Biochemist: How does an antibody grip a helical surface that mixes acidic side chains, an arginine, a run of asparagines and exposed hydrophobic patches? That is the problem posed by KLLA0E09945p from Kluyveromyces.

The target sequence is: MSYESDDSSDGEPITHPTQVYQRIYEKEADSHLQERFALEREADAAEKEYLKVADEWKKKPTPNLEQRMNDLSDRCEEINENLNDANESWINSYSVAMYYKDKERRELEEDSD

The starting antibody Fv is: VH: QVQLVQSGAEVKKPGASVKLSCKASGYLLIFSVINWVRQAPGQGLEWIGRIAPKNGGTSYAQKFQGRATLTADESTSTAYMELSSLRSEDTAVYFCAREREYDNPDYFGYWGQGTLVTVSS VL: DIQMTQSPSSLSASVGDRVTITCRASQSISFYLNWYQQKPGKAPKLLIYAAAILQSGVPSRFSGSGSGTDFTLTISSLQPEDFATYYCQQSNSLPFTFGQGTKVEIK

Here is the predicted structure of the unmutated complex.
Amino acid sequence: MSYESDDSSDGEPITHPTQVYQRIYEKEADSHLQERFALEREADAAEKEYLKVADEWKKKPTPNLEQRMNDLSDRCEEINENLNDANESWINSYSVAMYYKDKERRELEEDSD
Amino acid sequence: QVQLVQSGAEVKKPGASVKLSCKASGYLLIFSVINWVRQAPGQGLEWIGRIAPKNGGTSYAQKFQGRATLTADESTSTAYMELSSLRSEDTAVYFCAREREYDNPDYFGYWGQGTLVTVSS
Amino acid sequence: DIQMTQSPSSLSASVGDRVTITCRASQSISFYLNWYQQKPGKAPKLLIYAAAILQSGVPSRFSGSGSGTDFTLTISSLQPEDFATYYCQQSNSLPFTFGQGTKVEIK
Repeated sequence: MSYESDDSSDGEPITHPTQVYQRIYEKEADSHLQERFALEREADAAEKEYLKVADEWKKKPTPNLEQRMNDLSDRCEEINENLNDANESWINSYSVAMYYKDKERRELEEDSD
Repeated sequence: QVQLVQSGAEVKKPGASVKLSCKASGYLLIFSVINWVRQAPGQGLEWIGRIAPKNGGTSYAQKFQGRATLTADESTSTAYMELSSLRSEDTAVYFCAREREYDNPDYFGYWGQGTLVTVSS
Repeated sequence: DIQMTQSPSSLSASVGDRVTITCRASQSISFYLNWYQQKPGKAPKLLIYAAAILQSGVPSRFSGSGSGTDFTLTISSLQPEDFATYYCQQSNSLPFTFGQGTKVEIK
């Protein structure tokens, strides 16, 4: 095991060369995760608005209210597509980070014996 | 706020059928895939199947194929599970759980409170 | 069907302890692994999805990691409200399957 710490700006000492790449892709994954959280808030807000308009429609059905419900349903579908894109981006970045984490572990195991 | 409210406890004899309901808040069902999961007393969780109410698509675990029927009524925001030919080993708490439609990965973010079904002679 | 095996089946721990629960899939499930917490008489509650993403409102002492076949749930400093049964669940392919559960008890 190597205890070398020349750069700890992200908190933990770097003890193996692959930790640089692991940290880069972990930061990228976090960016995609923050995007996902923002999209989840947008989806929740759109769903709440849909329910509000649907309640109004039940009391007094009009073509305008029906159109608003359709528009909000379409918006929810668009947000879900964007959620899938953000999730896919997160998975891609996180999987690269985990590849470098596992590579470090394998290389340390080979060196220790 | 998403809530799933399930129907009350049922007591059935072997060979009977039961139909359980799961009512979603407002029109949440149109944005949902409803999963059904059961838990026998003192046991773990077992997935039964799921329904996507928007298009009526269903999937079932092989163990329940032919015995479980999942349906949904968007106008009442209610999903249903019917289980036929009941046996004593079907005694369990039955949960409905929501996943967001078209969201990948699949996970059960909201759960109903569960319905106890007791099958005894 | 993909078999999910949790380890240990039960454990005893004290408040403040670091707790680690593992889950192994019988074949690769990529990142499609969820963790749930269940207290007696209650429905399960989602903690983590996609192996490592913390559900909104879940305390940061919970974390998950892993991919492929080997996954872990870690509680960094166990709290009184964390005594419960924990389940992993794969969502890679149908039918969805759960681990047998891990009961975390007061020591």

Structural biologist: Each patch presents different chemistry to the binder. All the structures and binding effects here come from computation, not measurement. Binder residues carry HC or LC for heavy or light chain, and unlabelled residues belong to the target. Numbering runs sequentially along each chain.

Biochemist: The first round changes HC asparagine 104 to glycine and LC isoleucine 53 to glycine. What happens?

Structural biologist: Predicted binding is about the same, so the starting design stays. HC Gly104 keeps the backbone hydrogen bond to Asn84 but loses the one to Asn87. LC Ile53 rests against Leu33, Phe37 and Trp90, a hydrophobic patch that glycine hardly reaches. The pose also shifts, bringing HC Leu28 against Glu47, which may offset the losses.

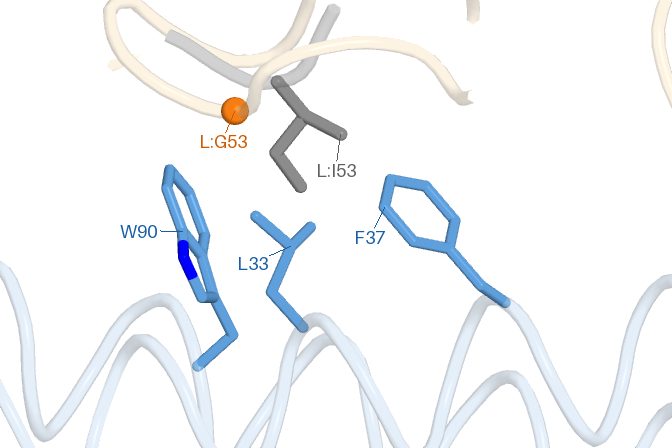
LC isoleucine 53 to glycine beside Leu33, Phe37 and Trp90, with the old side chain gray, the new one orange and target residues blue. Dashes in these pictures mark polar contacts in a single prediction; some don't hold up in repeat predictions, and the text doesn't count them.

Biochemist: What about LC phenylalanine 31 to arginine, in CDR-L1?

Structural biologist: That swap is predicted to impair binding and is dropped. LC Phe31 lies against Ile91, Tyr94 and Ser95. The arginine variant cannot be placed reliably, so its contacts are unknown, but a charged group plausibly suits this largely hydrophobic surface less well than a ring.

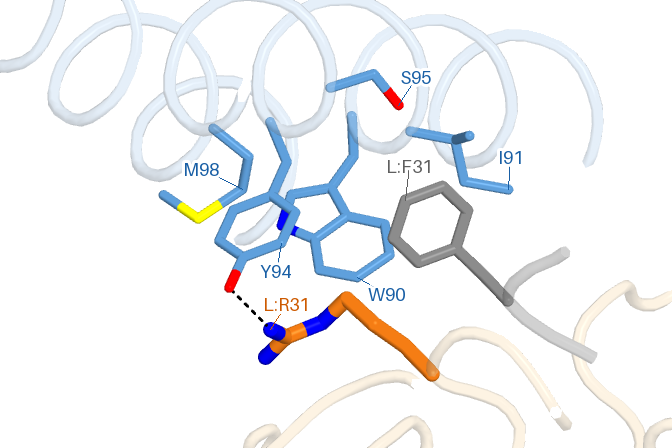
LC phenylalanine 31 to arginine, with target Trp90, Ile91, Tyr94, Ser95 and Met98.

Biochemist: And HC asparagine 104 to serine, in CDR-H3?

Structural biologist: The calculation sees little difference, and asparagine stays. HC Asn104 makes backbone hydrogen bonds to Asn84 and Asn87, while serine keeps only the latter. Bonding through the backbone may explain why the side chain matters little here.

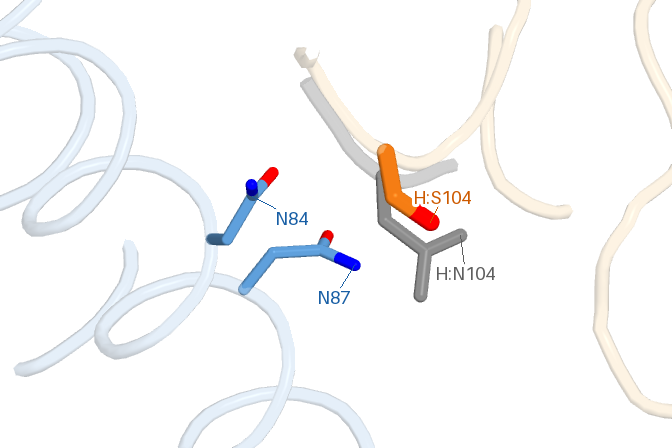
HC asparagine 104 to serine, with target Asn84 and Asn87.

Biochemist: Next door, what does HC proline 105 to asparagine do?

Structural biologist: It is predicted to improve binding, giving a new best design so far. Proline only leans on Asn87, whereas asparagine hydrogen-bonds to it. An amide can both donate and accept hydrogen bonds, which probably suits this asparagine-rich stretch, and removing proline may let the loop settle differently. HC Tyr102 now nestles against Asn80 and HC Asn104 against Asn84, although some contacts go, including the hydrogen bond from HC Tyr107 to Arg36.

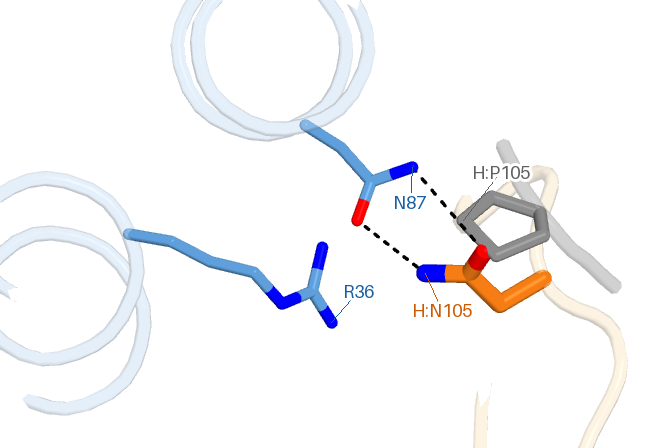
HC proline 105 to asparagine, with target Arg36 and Asn87.

Biochemist: On that background, how do HC asparagine 104 to tyrosine and LC leucine 54 to tyrosine fare together?

Structural biologist: The result is expected to be a weaker binder, so neither is kept. HC Tyr104 contacts Asn84 much as asparagine does. In CDR-L2, LC Tyr54 settles against Phe37, which leucine only grazes, but LC Ile53 loses Phe37 and LC Phe31 loses Trp90. The added bulk may displace useful packing, though neither swap can be blamed alone.

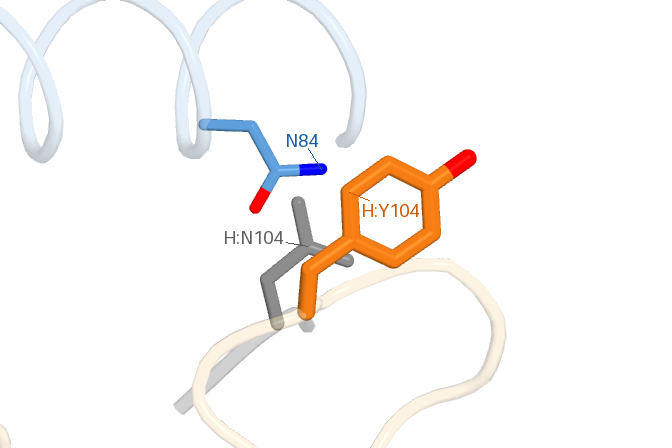
HC asparagine 104 to tyrosine, with target Asn84.

Biochemist: What comes of changing LC phenylalanine 31 to tyrosine?

Structural biologist: Modelled binding hardly moves, and the swap is not adopted in this round. Tyrosine holds on to Ile91 and Tyr94 while giving up phenylalanine's contacts with Trp90 and Ser95. Set beside the arginine result, this suggests that an aromatic ring is the useful feature, with the hydroxyl tolerated.

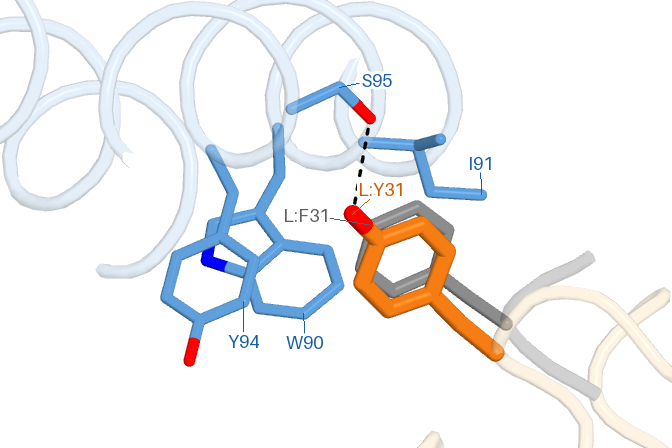
LC phenylalanine 31 to tyrosine, with target Trp90, Ile91, Tyr94 and Ser95.

Biochemist: Over in CDR-H1, what about HC leucine 28 to alanine?

Structural biologist: The calculation favors it, and it joins HC Asn105 in the best design so far. Leucine has no lasting contact with the target, yet alanine tucks against Tyr50 and Leu51. The smaller side chain may let the loop approach the helix more closely. HC Tyr27 loses its packing against Leu51, but HC Phe31 gains Ser73, LC Ala50 meets Trp90, and HC Tyr107 recovers its hydrogen bond to Arg36.

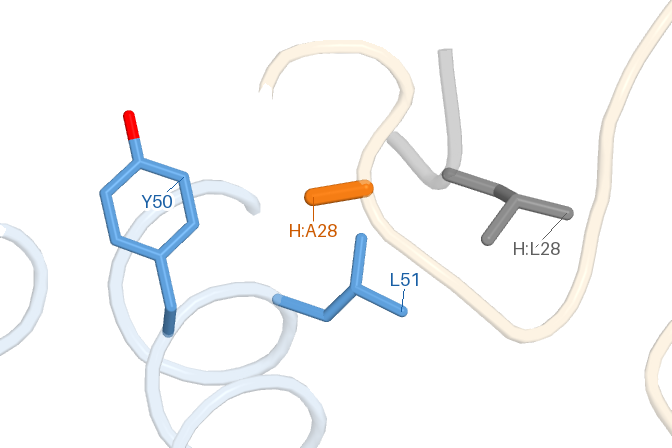
HC leucine 28 to alanine, with target Tyr50 and Leu51.

Biochemist: The next round pairs LC phenylalanine 31 to tyrosine with LC tyrosine 49 to aspartate. How does that go?

Structural biologist: This is expected to be a stronger binder, and both swaps carry forward. LC Tyr49, a framework residue, hydrogen-bonds to Arg36 and Glu40; aspartate instead forms a salt bridge with Arg36. HC Asp103 gives up its own bridge to that arginine and escapes an unfavorable approach to the similarly charged Glu40, which now hydrogen-bonds to HC Tyr107. HC Asn105 trades its hydrogen bond to Asn87 for packing.

LC Tyr31 keeps Ile91, Tyr94 and Ser95 but loses Trp90. Since that swap alone makes little difference on an earlier background, the aspartate is the likelier source of the gain.

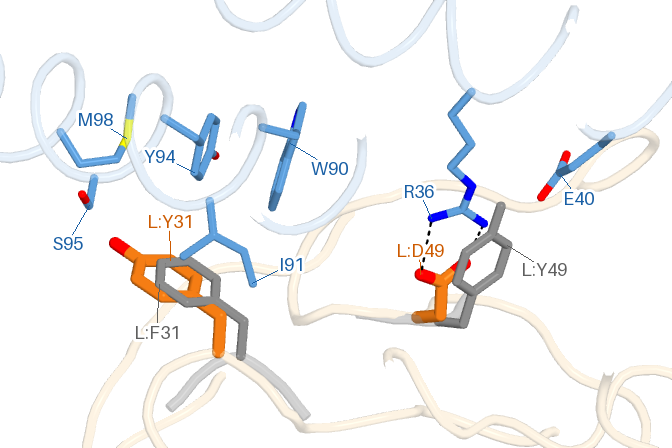
LC phenylalanine 31 to tyrosine and LC tyrosine 49 to aspartate, with target residues including Arg36, Glu40, Ile91 and Tyr94.

Biochemist: What is the effect of LC tyrosine 32 to alanine?

Structural biologist: Binding is predicted to be essentially unchanged, so tyrosine remains. Its ring touches Ile91, while alanine makes no persistent contact. That packing seems dispensable, perhaps because LC Tyr31 also covers Ile91.

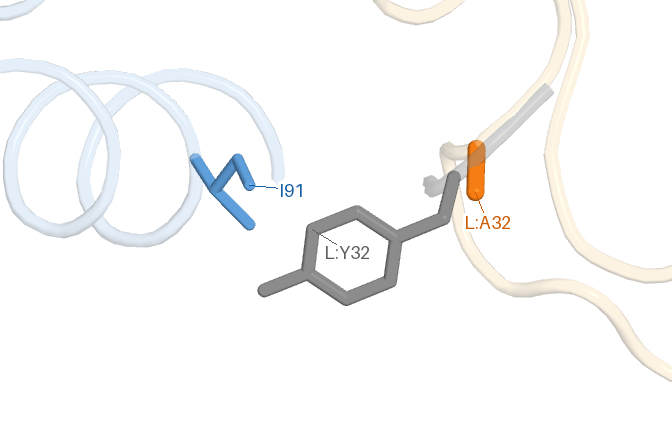
LC tyrosine 32 to alanine, with target Ile91.

Biochemist: And HC glutamate 101 to asparagine, in CDR-H3?

Structural biologist: It is neither favored nor disfavored by the calculation, and glutamate stays. HC Glu101 has a backbone hydrogen bond to Asn80, which the replacement only brushes. The glutamate has no salt bridge to the target, so its charge may contribute little.

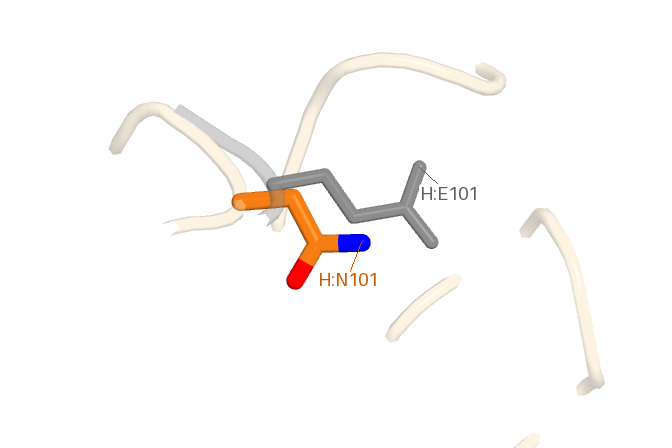
HC glutamate 101 to asparagine, with no target residue near enough to be drawn.

Biochemist: How does HC asparagine 104 to glycine behave on its own?

Structural biologist: Expected binding stays level, leaving the best design so far unchanged. By now HC Asn104 has packing and a backbone hydrogen bond with Asn84, plus a hydrogen bond to Glu88. Glycine only skims Asn84 and Asn87. However, HC Asp103 picks up contact with Leu83 and a backbone hydrogen bond to Asn87, so the loop may compensate.

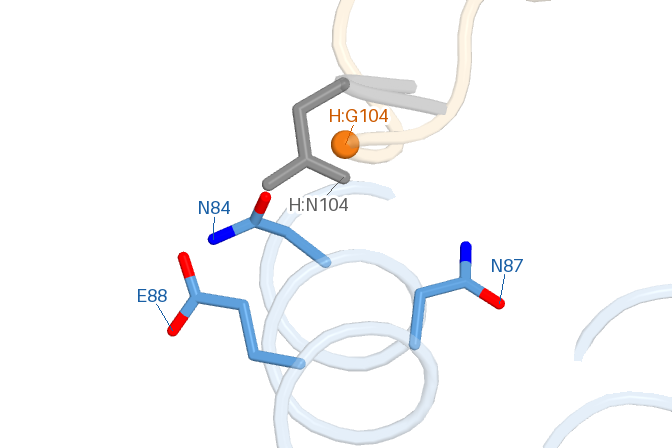
HC asparagine 104 to glycine, with target Asn84, Asn87 and Glu88.

Biochemist: What about HC aspartate 103 to glutamate?

Structural biologist: No clear change in binding is predicted, and aspartate is retained. Its hydrogen bond to Asn87 gives way to a backbone hydrogen bond to Asn84, and HC Tyr107 gains packing against Arg36. The longer acid also comes close to Glu40, so repulsion may cancel any benefit.

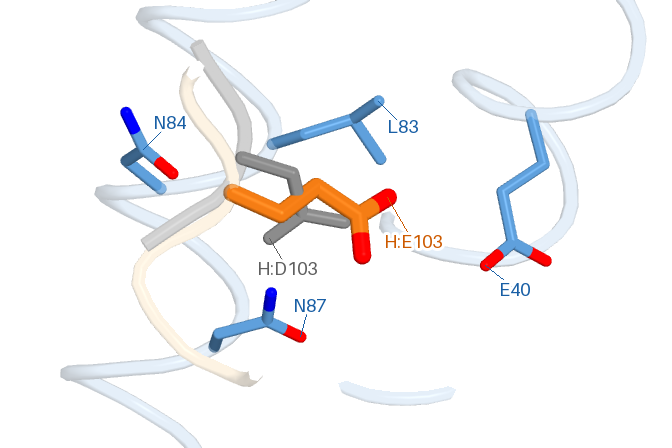
HC aspartate 103 to glutamate, with target Glu40, Leu83, Asn84 and Asn87.

Biochemist: Back in CDR-H1, what does HC tyrosine 27 to valine do?

Structural biologist: The variant is expected to bind about equally well and is set aside. Tyrosine sits at the edge of contact with Glu47 and Leu51. Valine presses against Glu47, and HC Ala28 also engages that residue, but HC Arg100 loses its salt bridge to it. That looks like an even trade.

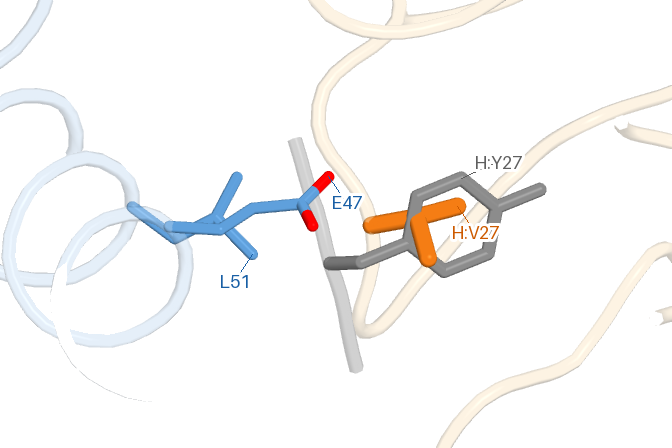
HC tyrosine 27 to valine, with target Glu47 and Leu51.

Biochemist: And LC aspartate 49 to serine?

Structural biologist: That is predicted to impair binding severely, so aspartate stays. Serine loses the salt bridge to Arg36 and finds no stable partner, and LC Ile53 also loses contact with the arginine. HC Asp103 returns to Arg36, again coming close to Glu40. I infer that the LC position is a good place from which to engage Arg36: aspartate does so by charge, tyrosine by hydrogen bonding and packing, while short, neutral serine manages neither.

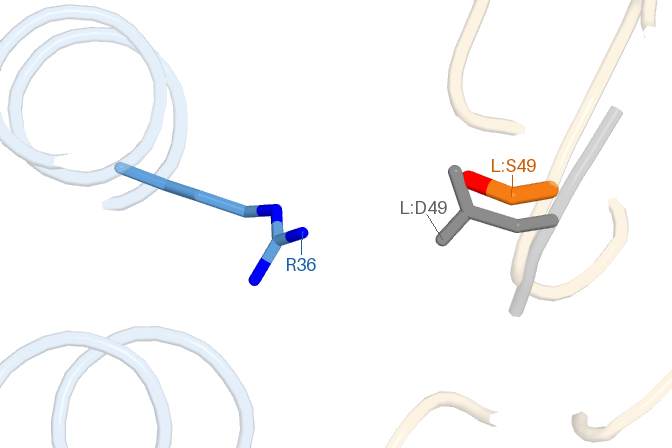
LC aspartate 49 to serine, with target Arg36.

Biochemist: Which design comes out best overall?

Structural biologist: The one from round eight, carrying HC Ala28, HC Asn105, LC Tyr31 and LC Asp49. It is expected to be a much stronger binder than the start, and its interface is modelled with confidence.

Its sequence is: VH: QVQLVQSGAEVKKPGASVKLSCKASGYALIFSVINWVRQAPGQGLEWIGRIAPKNGGTSYAQKFQGRATLTADESTSTAYMELSSLRSEDTAVYFCAREREYDNNDYFGYWGQGTLVTVSS VL: DIQMTQSPSSLSASVGDRVTITCRASQSISYYLNWYQQKPGKAPKLLIDAAAILQSGVPSRFSGSGSGTDFTLTISSLQPEDFATYYCQQSNSLPFTFGQGTKVEIK

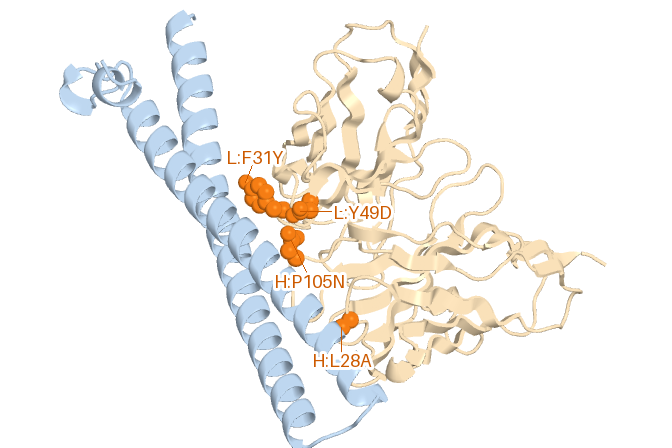
The whole final complex, with the target pale blue, the binder pale orange and side chains that differ from the start as orange spheres.

Biochemist: So what does this target want from a binder?

Structural biologist: The predictions favor well-placed charges, most clearly an acid at LC 49 facing Arg36. In the modelled interface, HC Arg98 pairs with Glu47, HC Arg100 with Asp44 and Glu47, and HC Lys54 with Glu77, although no swap tests those positions.

Along the target's asparagines, the calculation prefers asparagine to proline at HC 105, while neighbouring CDR-H3 residues supply backbone hydrogen bonds and HC 104 tolerates smaller side chains. On the hydrophobic patches, it favors a small residue at HC 28 beside Tyr50 and an aromatic ring at LC 31 against Ile91 and Tyr94. HC Ile30 and HC Phe31 also cover Tyr50, and LC Ala50, LC Ala52 and LC Ile53 cover Trp90.

The predictions argue against arginine at LC 31, against tyrosines introduced together at HC 104 and LC 54, and above all against a short, neutral serine at LC 49 that no longer engages Arg36.